# A nanobody against a TerB family protein

A phenylalanine on one of the target's helices lies between greasy neighbours on one side and glutamates on the other. What should a binder offer such a spot? Our target is a TerB family tellurite resistance protein from a Myxococcales bacterium, and our binder is a nanobody. All structures and outcomes here come from computational predictions assessed at the interface, not from measurements.

Target: MTDATQSSGGLTPEVIDVFARGLYHLANVDGIDAREERLIQEFLEETGSDLTLEALKGSAFSPVEAAMVLETSHIRRVFVKAAVAMVRADGVYSDAERHAIGELADAFDMSNAEFGDIEQEAARVSLD

Starting nanobody: EVQLVESGGGLVQAGGSLRLSCVASGIDVRRSLLAWYRQPPGNERDWVATILAPFTDYADSVKGRFTVSRDNAKNTLYLQMNSLEPEDTATYYCWDDKNDIWGQGTLVTVSS

Computed backbone of the complex, before any changes:
């Protein structure tokens, strides 16, 4: 933990980084669009991250790494729901996208029932 | 030490609006997953809304009427409540995921 005393009550830069990399790579399964890029850029700006969208394009992402960093069920749930809502933004939720997000849910130790519930909830989310 | 202090509750007529505030210390709201919950009189605490900006999420019962937001400069989380109904009467709490810390709550009473 590089900034524990300065960030002790909030999310670490590592957590924010994994969140951003994950969203990018999940959105990019079928090719990321401008709306998804803007949402990820907004996340980086809102969290005060120095990470750039260009750095995300060159980054890797692993569901196992995400599970090691995103430790609480609440952040895991927010992440999976955000991912589903983001990829559904154009009204298309492809089998490739669902599979990729499903692998993440598996790494998070989410049941199929819980993932299905999150997918239903995400279908009602507006990312305006 | 992490502290969350809610304010802005009060008595409001049905159809009215109210904005709740949650002032945080010991955490940076910009980098936090935060939520609002409410506890109606004699009932369990119910989830209302979550924010990790720009990502937000709402319970079905408040969707379209409530908006969660934050002011990073004031380190404050807000809940804008519109079109209030008597069933919105509750003590409202803000909650920080990382530290599992609750505020002390602010009472909202919606009269018919």

Numbering runs sequentially along each chain, without an antibody scheme. That phenylalanine is the target's Phe43, initially met by the binder's CDR2 residues Leu52, Pro54 and Phe55. Each trial mutates the working design, the best binder so far.

## CDR3 and the target's N-terminal stretch

Suppose we put tyrosine in place of Lys98 in CDR3. Would that upgrade binding? Yes, a predicted upgrade. Lysine only grazes the target's Gly10, whereas tyrosine rests against Gly9 and Gly10, whose exposed backbone plausibly suits a flat ring. The mutation joins the working design.

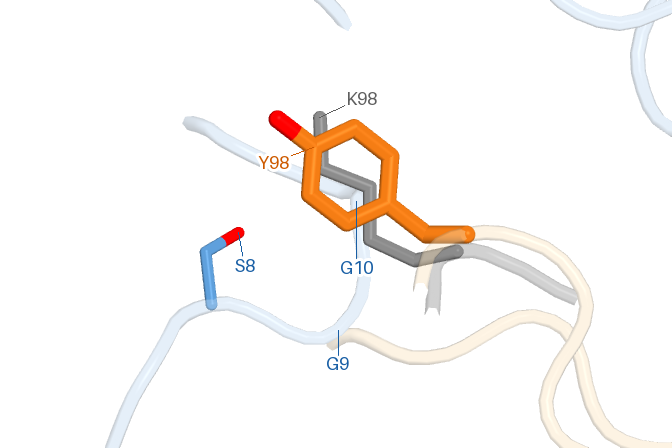
Tyrosine in place of Lys98 near target Gly9 and Gly10, with the old side chain gray, the new one orange and target residues blue. Throughout, dashed lines are the polar contacts of just the one model drawn; some don't hold up in repeat predictions, and the text doesn't count them.

## The helical face around Phe43

Does affinity rise with aspartate in place of Gly26, alanine in place of Arg30, tyrosine in place of Ser32 and serine in place of Phe55? No, predicted affinity falls sharply, and no reliable complex emerges. The binder's Phe55 normally nestles among target Phe19, Leu23, Phe43 and Ala82. Small, polar serine probably cannot fill that space, though the CDR1 mutations may share the blame.

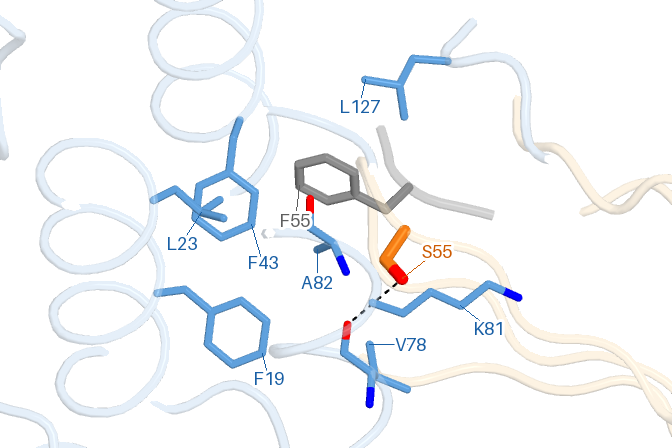
Serine in place of Phe55, with target Phe19, Leu23, Phe43 and Ala82.

What's the verdict on tyrosine in place of Pro54 and methionine in place of Thr56? Unfavourable, with weaker predicted binding. Tyrosine keeps proline's contacts with target Glu42 and Phe43 and hydrogen-bonds to the Leu39 backbone, while methionine adds little. But the binder's Leu52 loses target Phe43, and its Arg70 loses a backbone bond to target Glu46. Local gains may come at a neighbour's expense.

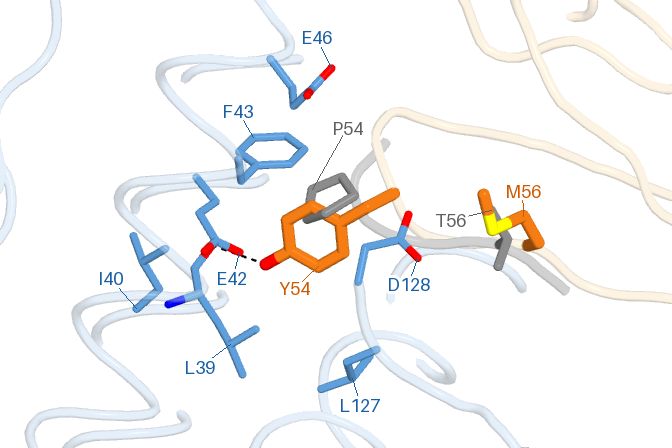
Tyrosine in place of Pro54 and methionine in place of Thr56, with target Leu39, Glu42 and Phe43.

Would you expect phenylalanine in place of Arg30 and leucine in place of Ala53 to destabilise the complex? Yes, severely: the prediction finds no convincing fit. Both original residues lie by target Glu46, and two bulky hydrophobic groups may sit poorly beside its charge.

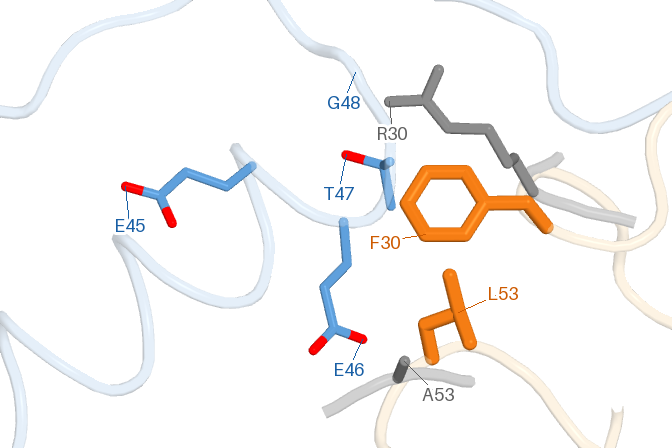
Phenylalanine in place of Arg30 and leucine in place of Ala53, near target Glu46 and Thr47.

Does the nanobody bind better with phenylalanine in place of Leu52 and tryptophan in place of Asp97? No, it is predicted to bind far worse, with no dependable placement. Leucine already fits against target Leu11, Phe19, Phe43 and Val78, and aspartate hydrogen-bonds to target Thr72. Either larger ring could disrupt those arrangements.

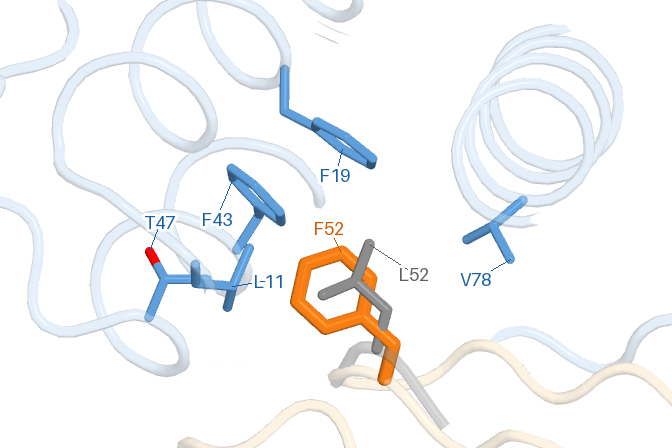
Phenylalanine in place of Leu52, with target Leu11, Phe19, Phe43 and Val78.

True or false: threonine in place of Leu33, glycine in place of Ala53, histidine in place of Pro54 and glutamate in place of Asp97 would cost some binding. False; predicted binding improves. Threonine keeps only Ile75 of leucine's target contacts, and glycine eases off target Glu46. Histidine retains target Glu42 and Phe43, glutamate retains the Thr72 bond, and the binder's Leu52 now reaches target Ile75. Smaller side chains may let the loops settle, but no mutation can claim the credit alone. All four carry forward.

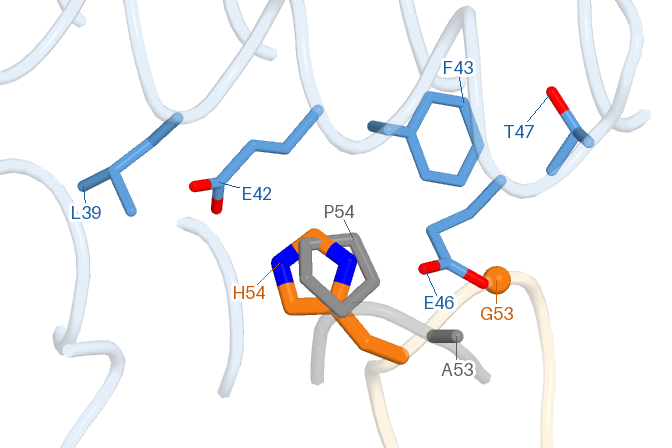
Histidine in place of Pro54 and glycine in place of Ala53, with target Glu42, Phe43 and Glu46.

Suppose we try methionine in place of both Leu52 and Phe55, glutamine in place of Gly53 and tyrosine in place of Asn99. An upgrade? No, a steep predicted downgrade, without a credible complex. Leucine and phenylalanine both press on target Phe19 and Phe43. Flexible methionines may reproduce their shapes poorly despite being hydrophobic, though the other mutations cloud that inference.

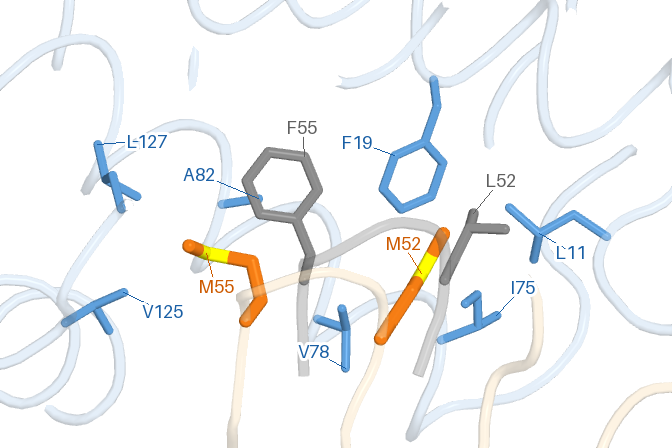
Methionine in place of Leu52 and Phe55, with target Phe19, Ile75 and Ala82.

## CDR1 and CDR2 around Glu46

Is affinity enhanced by lysine in place of Arg30? No, predicted affinity is diminished. Arginine lies against target Glu46, Thr47 and Gly48, which lysine merely brushes. The charge is the same, so the difference probably lies in fit.

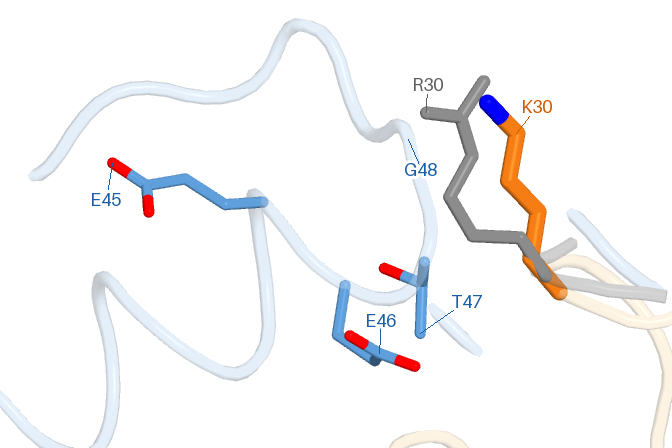
Lysine in place of Arg30, beside target Glu46, Thr47 and Gly48.

What's the verdict on asparagine in place of Arg30 and histidine in place of Ser32? Favourable: predicted binding improves. Asparagine gives up some of arginine's packing but hydrogen-bonds to the target's Glu46 backbone, a natural job for a short amide. Position 32 makes no lasting contact either way. The binder's Arg31 also gains a bond to the target's Leu11 backbone, while its His54 shifts toward target Glu46. Both mutations stay.

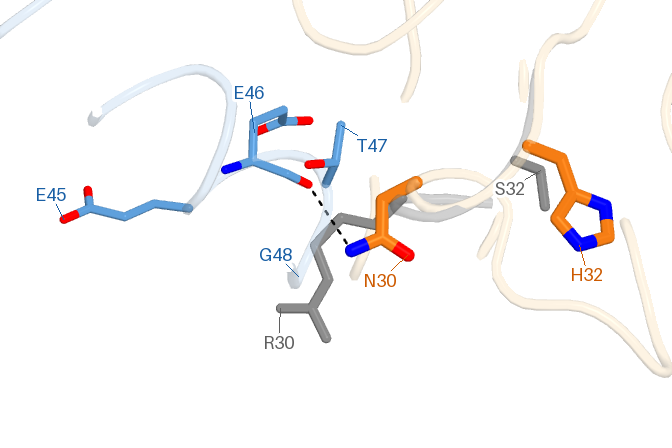
Asparagine in place of Arg30 and histidine in place of Ser32, near target Glu46 and Thr47.

Would aspartate in place of Asn30, leucine in place of Gly53, isoleucine in place of Phe55 and glutamate in place of Asp57 destabilise the complex? Yes, greatly, in the prediction. The binder shifts position. Aspartate loses asparagine's bond to target Glu46, and isoleucine abandons target Phe19, Leu23 and Phe43. Leucine gains a backbone bond to Glu46 and glutamate keeps the salt bridges to target Arg77 and Lys81, but these apparently cannot compensate.

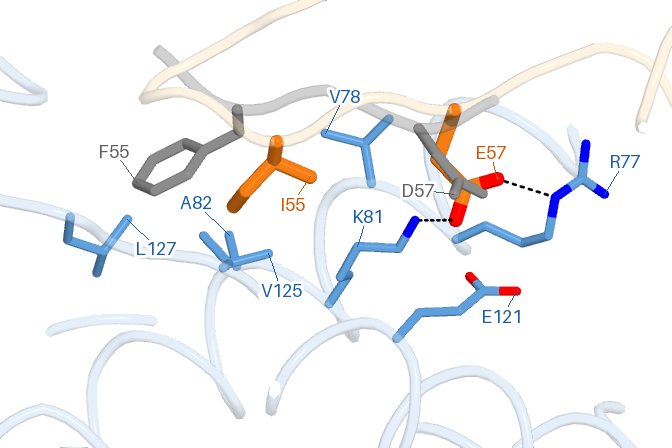
Isoleucine in place of Phe55 and glutamate in place of Asp57, with target Arg77, Lys81 and Ala82.

Is binding better with leucine in place of Arg31 and tyrosine in place of His54? No, it is predicted to be much worse, with no trustworthy fit. Arginine hydrogen-bonds to the backbone of target Leu11 and Gly48, and leucine's side chain has no donors. Tyrosine, replacing histidine's contact with target Glu46, may contribute too.

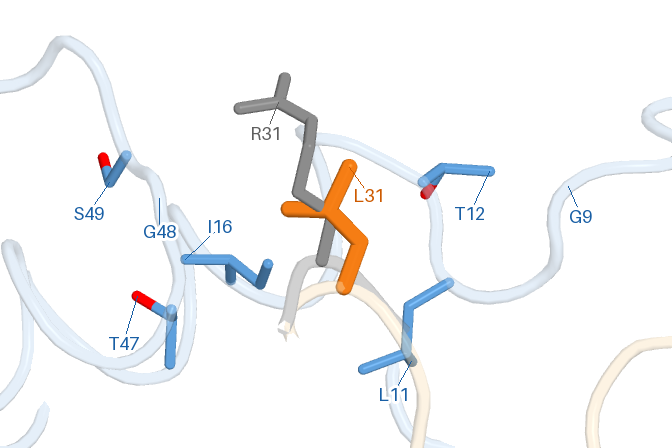
Leucine in place of Arg31, with target Leu11, Thr47 and Gly48.

## The hydrophobic patch and its rim

True or false: tryptophan in place of Leu52 and serine in place of Thr56 would cost binding. True; the predicted loss is large, and no reliable complex forms. Leucine sits among target Ile16, Phe19, Phe43 and Ile75, where tryptophan is probably too big. Threonine's bond to target Lys81 involves backbone, making serine the less obvious suspect.

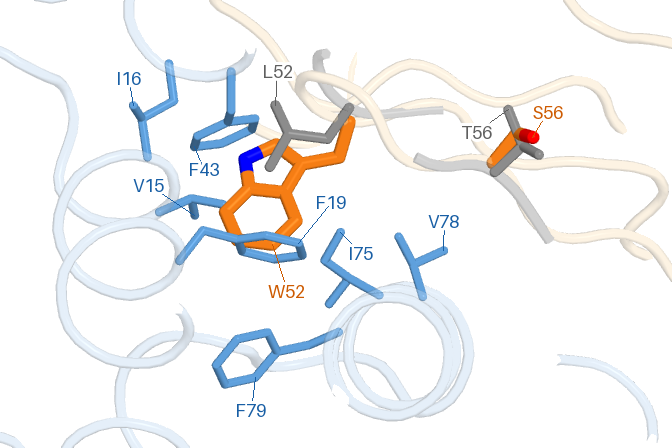
Tryptophan in place of Leu52 and serine in place of Thr56, overlaid on the earlier design's pose, with target Ile16, Phe19, Phe43 and Ile75.

Suppose we put tryptophan in place of Arg31. Would that be an upgrade? No, a major predicted downgrade, leaving the binder's placement uncertain. This time the mutation stands alone. A rigid ring presumably cannot reproduce arginine's reach and bonding to the backbone of target Leu11 and Gly48.

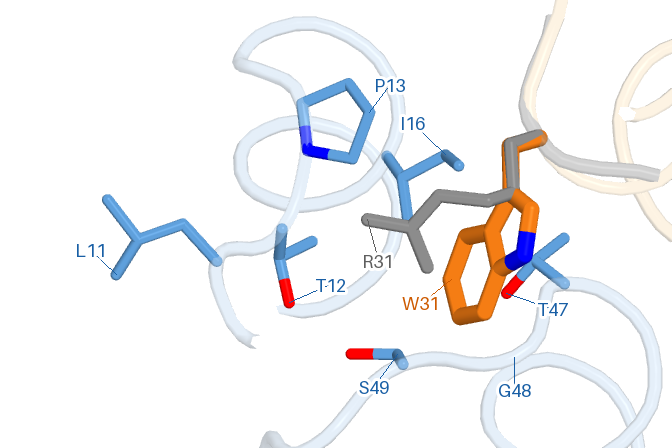
Tryptophan in place of Arg31, overlaid on the earlier design's pose, with target Leu11, Pro13 and Gly48.

Does methionine in place of Asn30 enhance affinity? No, computed affinity drops steeply. Methionine touches target Glu46 but loses the backbone hydrogen bond, and the binder's Leu52 slips off target Ile16. Asparagine's polar bond seems worth more than this greasy contact.

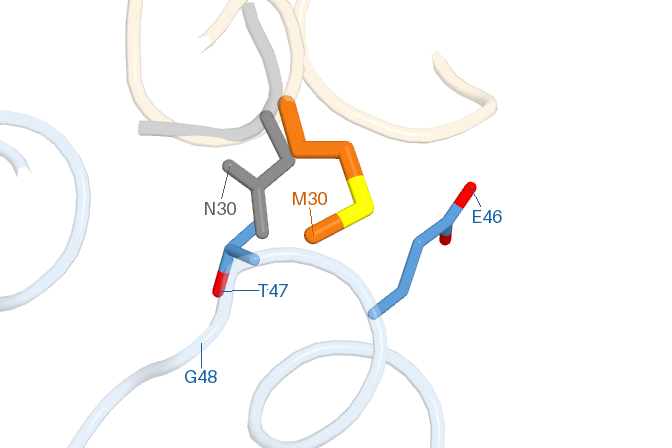
Methionine in place of Asn30, beside target Glu46 and Thr47.

What's the verdict on glutamine in place of His54 and valine in place of Thr56? Favourable, with stronger predicted binding. Glutamine trades histidine's contact with target Glu46 for Glu42, Phe43 and a hydrogen bond to the Leu39 backbone. Valine loses threonine's bond to target Lys81 and makes only light contact. Tyrosine at 54 also bonded to Leu39 in a losing variant, so perhaps the slimmer glutamine fits with less disturbance. The pair is kept.

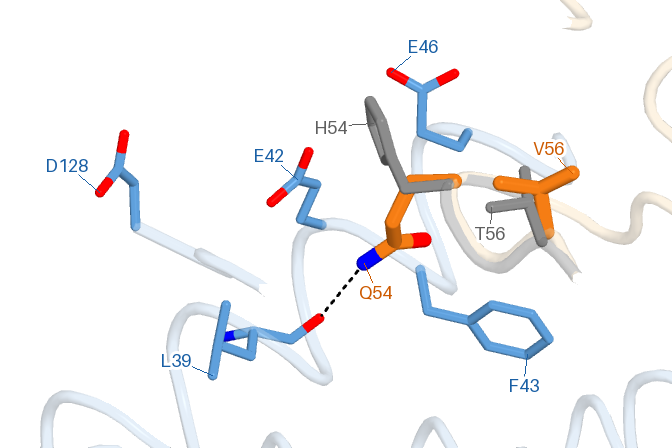
Glutamine in place of His54 and valine in place of Thr56, with target Leu39, Glu42 and Phe43.

Would you expect tyrosine in place of Glu97 to destabilise the complex? Yes, the predicted destabilisation is large. Tyrosine exchanges glutamate's hydrogen bond to target Thr72 for bonds to the Val69 and Glu71 backbone. It also leans on target Ile75, which the binder's Leu52 loses, so the ring may be displacing a more useful contact.

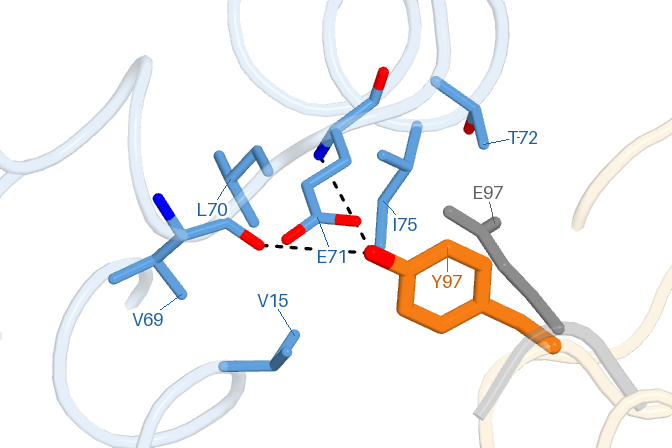
Tyrosine in place of Glu97, with target Val69, Glu71, Thr72 and Ile75.

## The whole interface

The best design carries Asn30, His32, Thr33, Gly53, Gln54, Val56, Glu97 and Tyr98. It is predicted to bind far better than the starting nanobody, with a confidently modelled interface.

Final nanobody: EVQLVESGGGLVQAGGSLRLSCVASGIDVNRHTLAWYRQPPGNERDWVATILGQFVDYADSVKGRFTVSRDNAKNTLYLQMNSLEPEDTATYYCWDEYNDIWGQGTLVTVSS

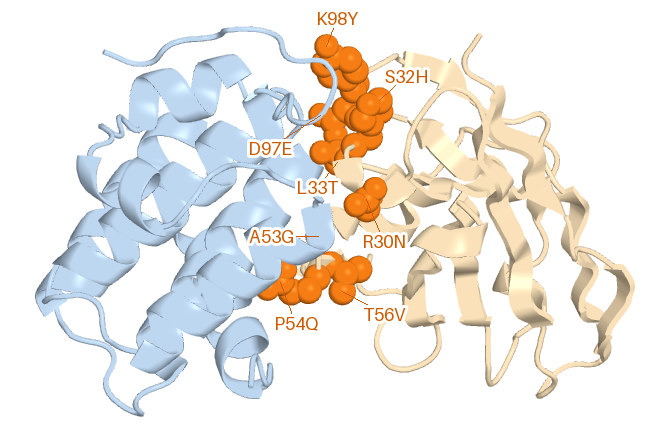
The final complex, with the target pale blue, the binder pale orange and side chains differing from the start as orange spheres.

What does this target want? The predictions favour a hydrophobic centre, with binder Leu52 and Phe55 against target Phe19 and Phe43. Every variant replacing either fares far worse, though always alongside other mutations.

Around that centre, they favour polar side chains that reach target backbone: binder Asn30 to Glu46, Arg31 to the Leu11 and Gly48 region, and Gln54 to Leu39. An acidic residue at binder position 97 suits target Thr72, and tyrosine is preferred to lysine at 98. Salt bridges persist from binder Asp57 to target Arg77 and Lys81, and from binder Arg70 to target Glu46, although their worth is never isolated.

The predictions argue against hydrophobic replacements at binder positions 30 and 31, aromatic rings at 97 and, less directly, extra bulk at 52 or 53.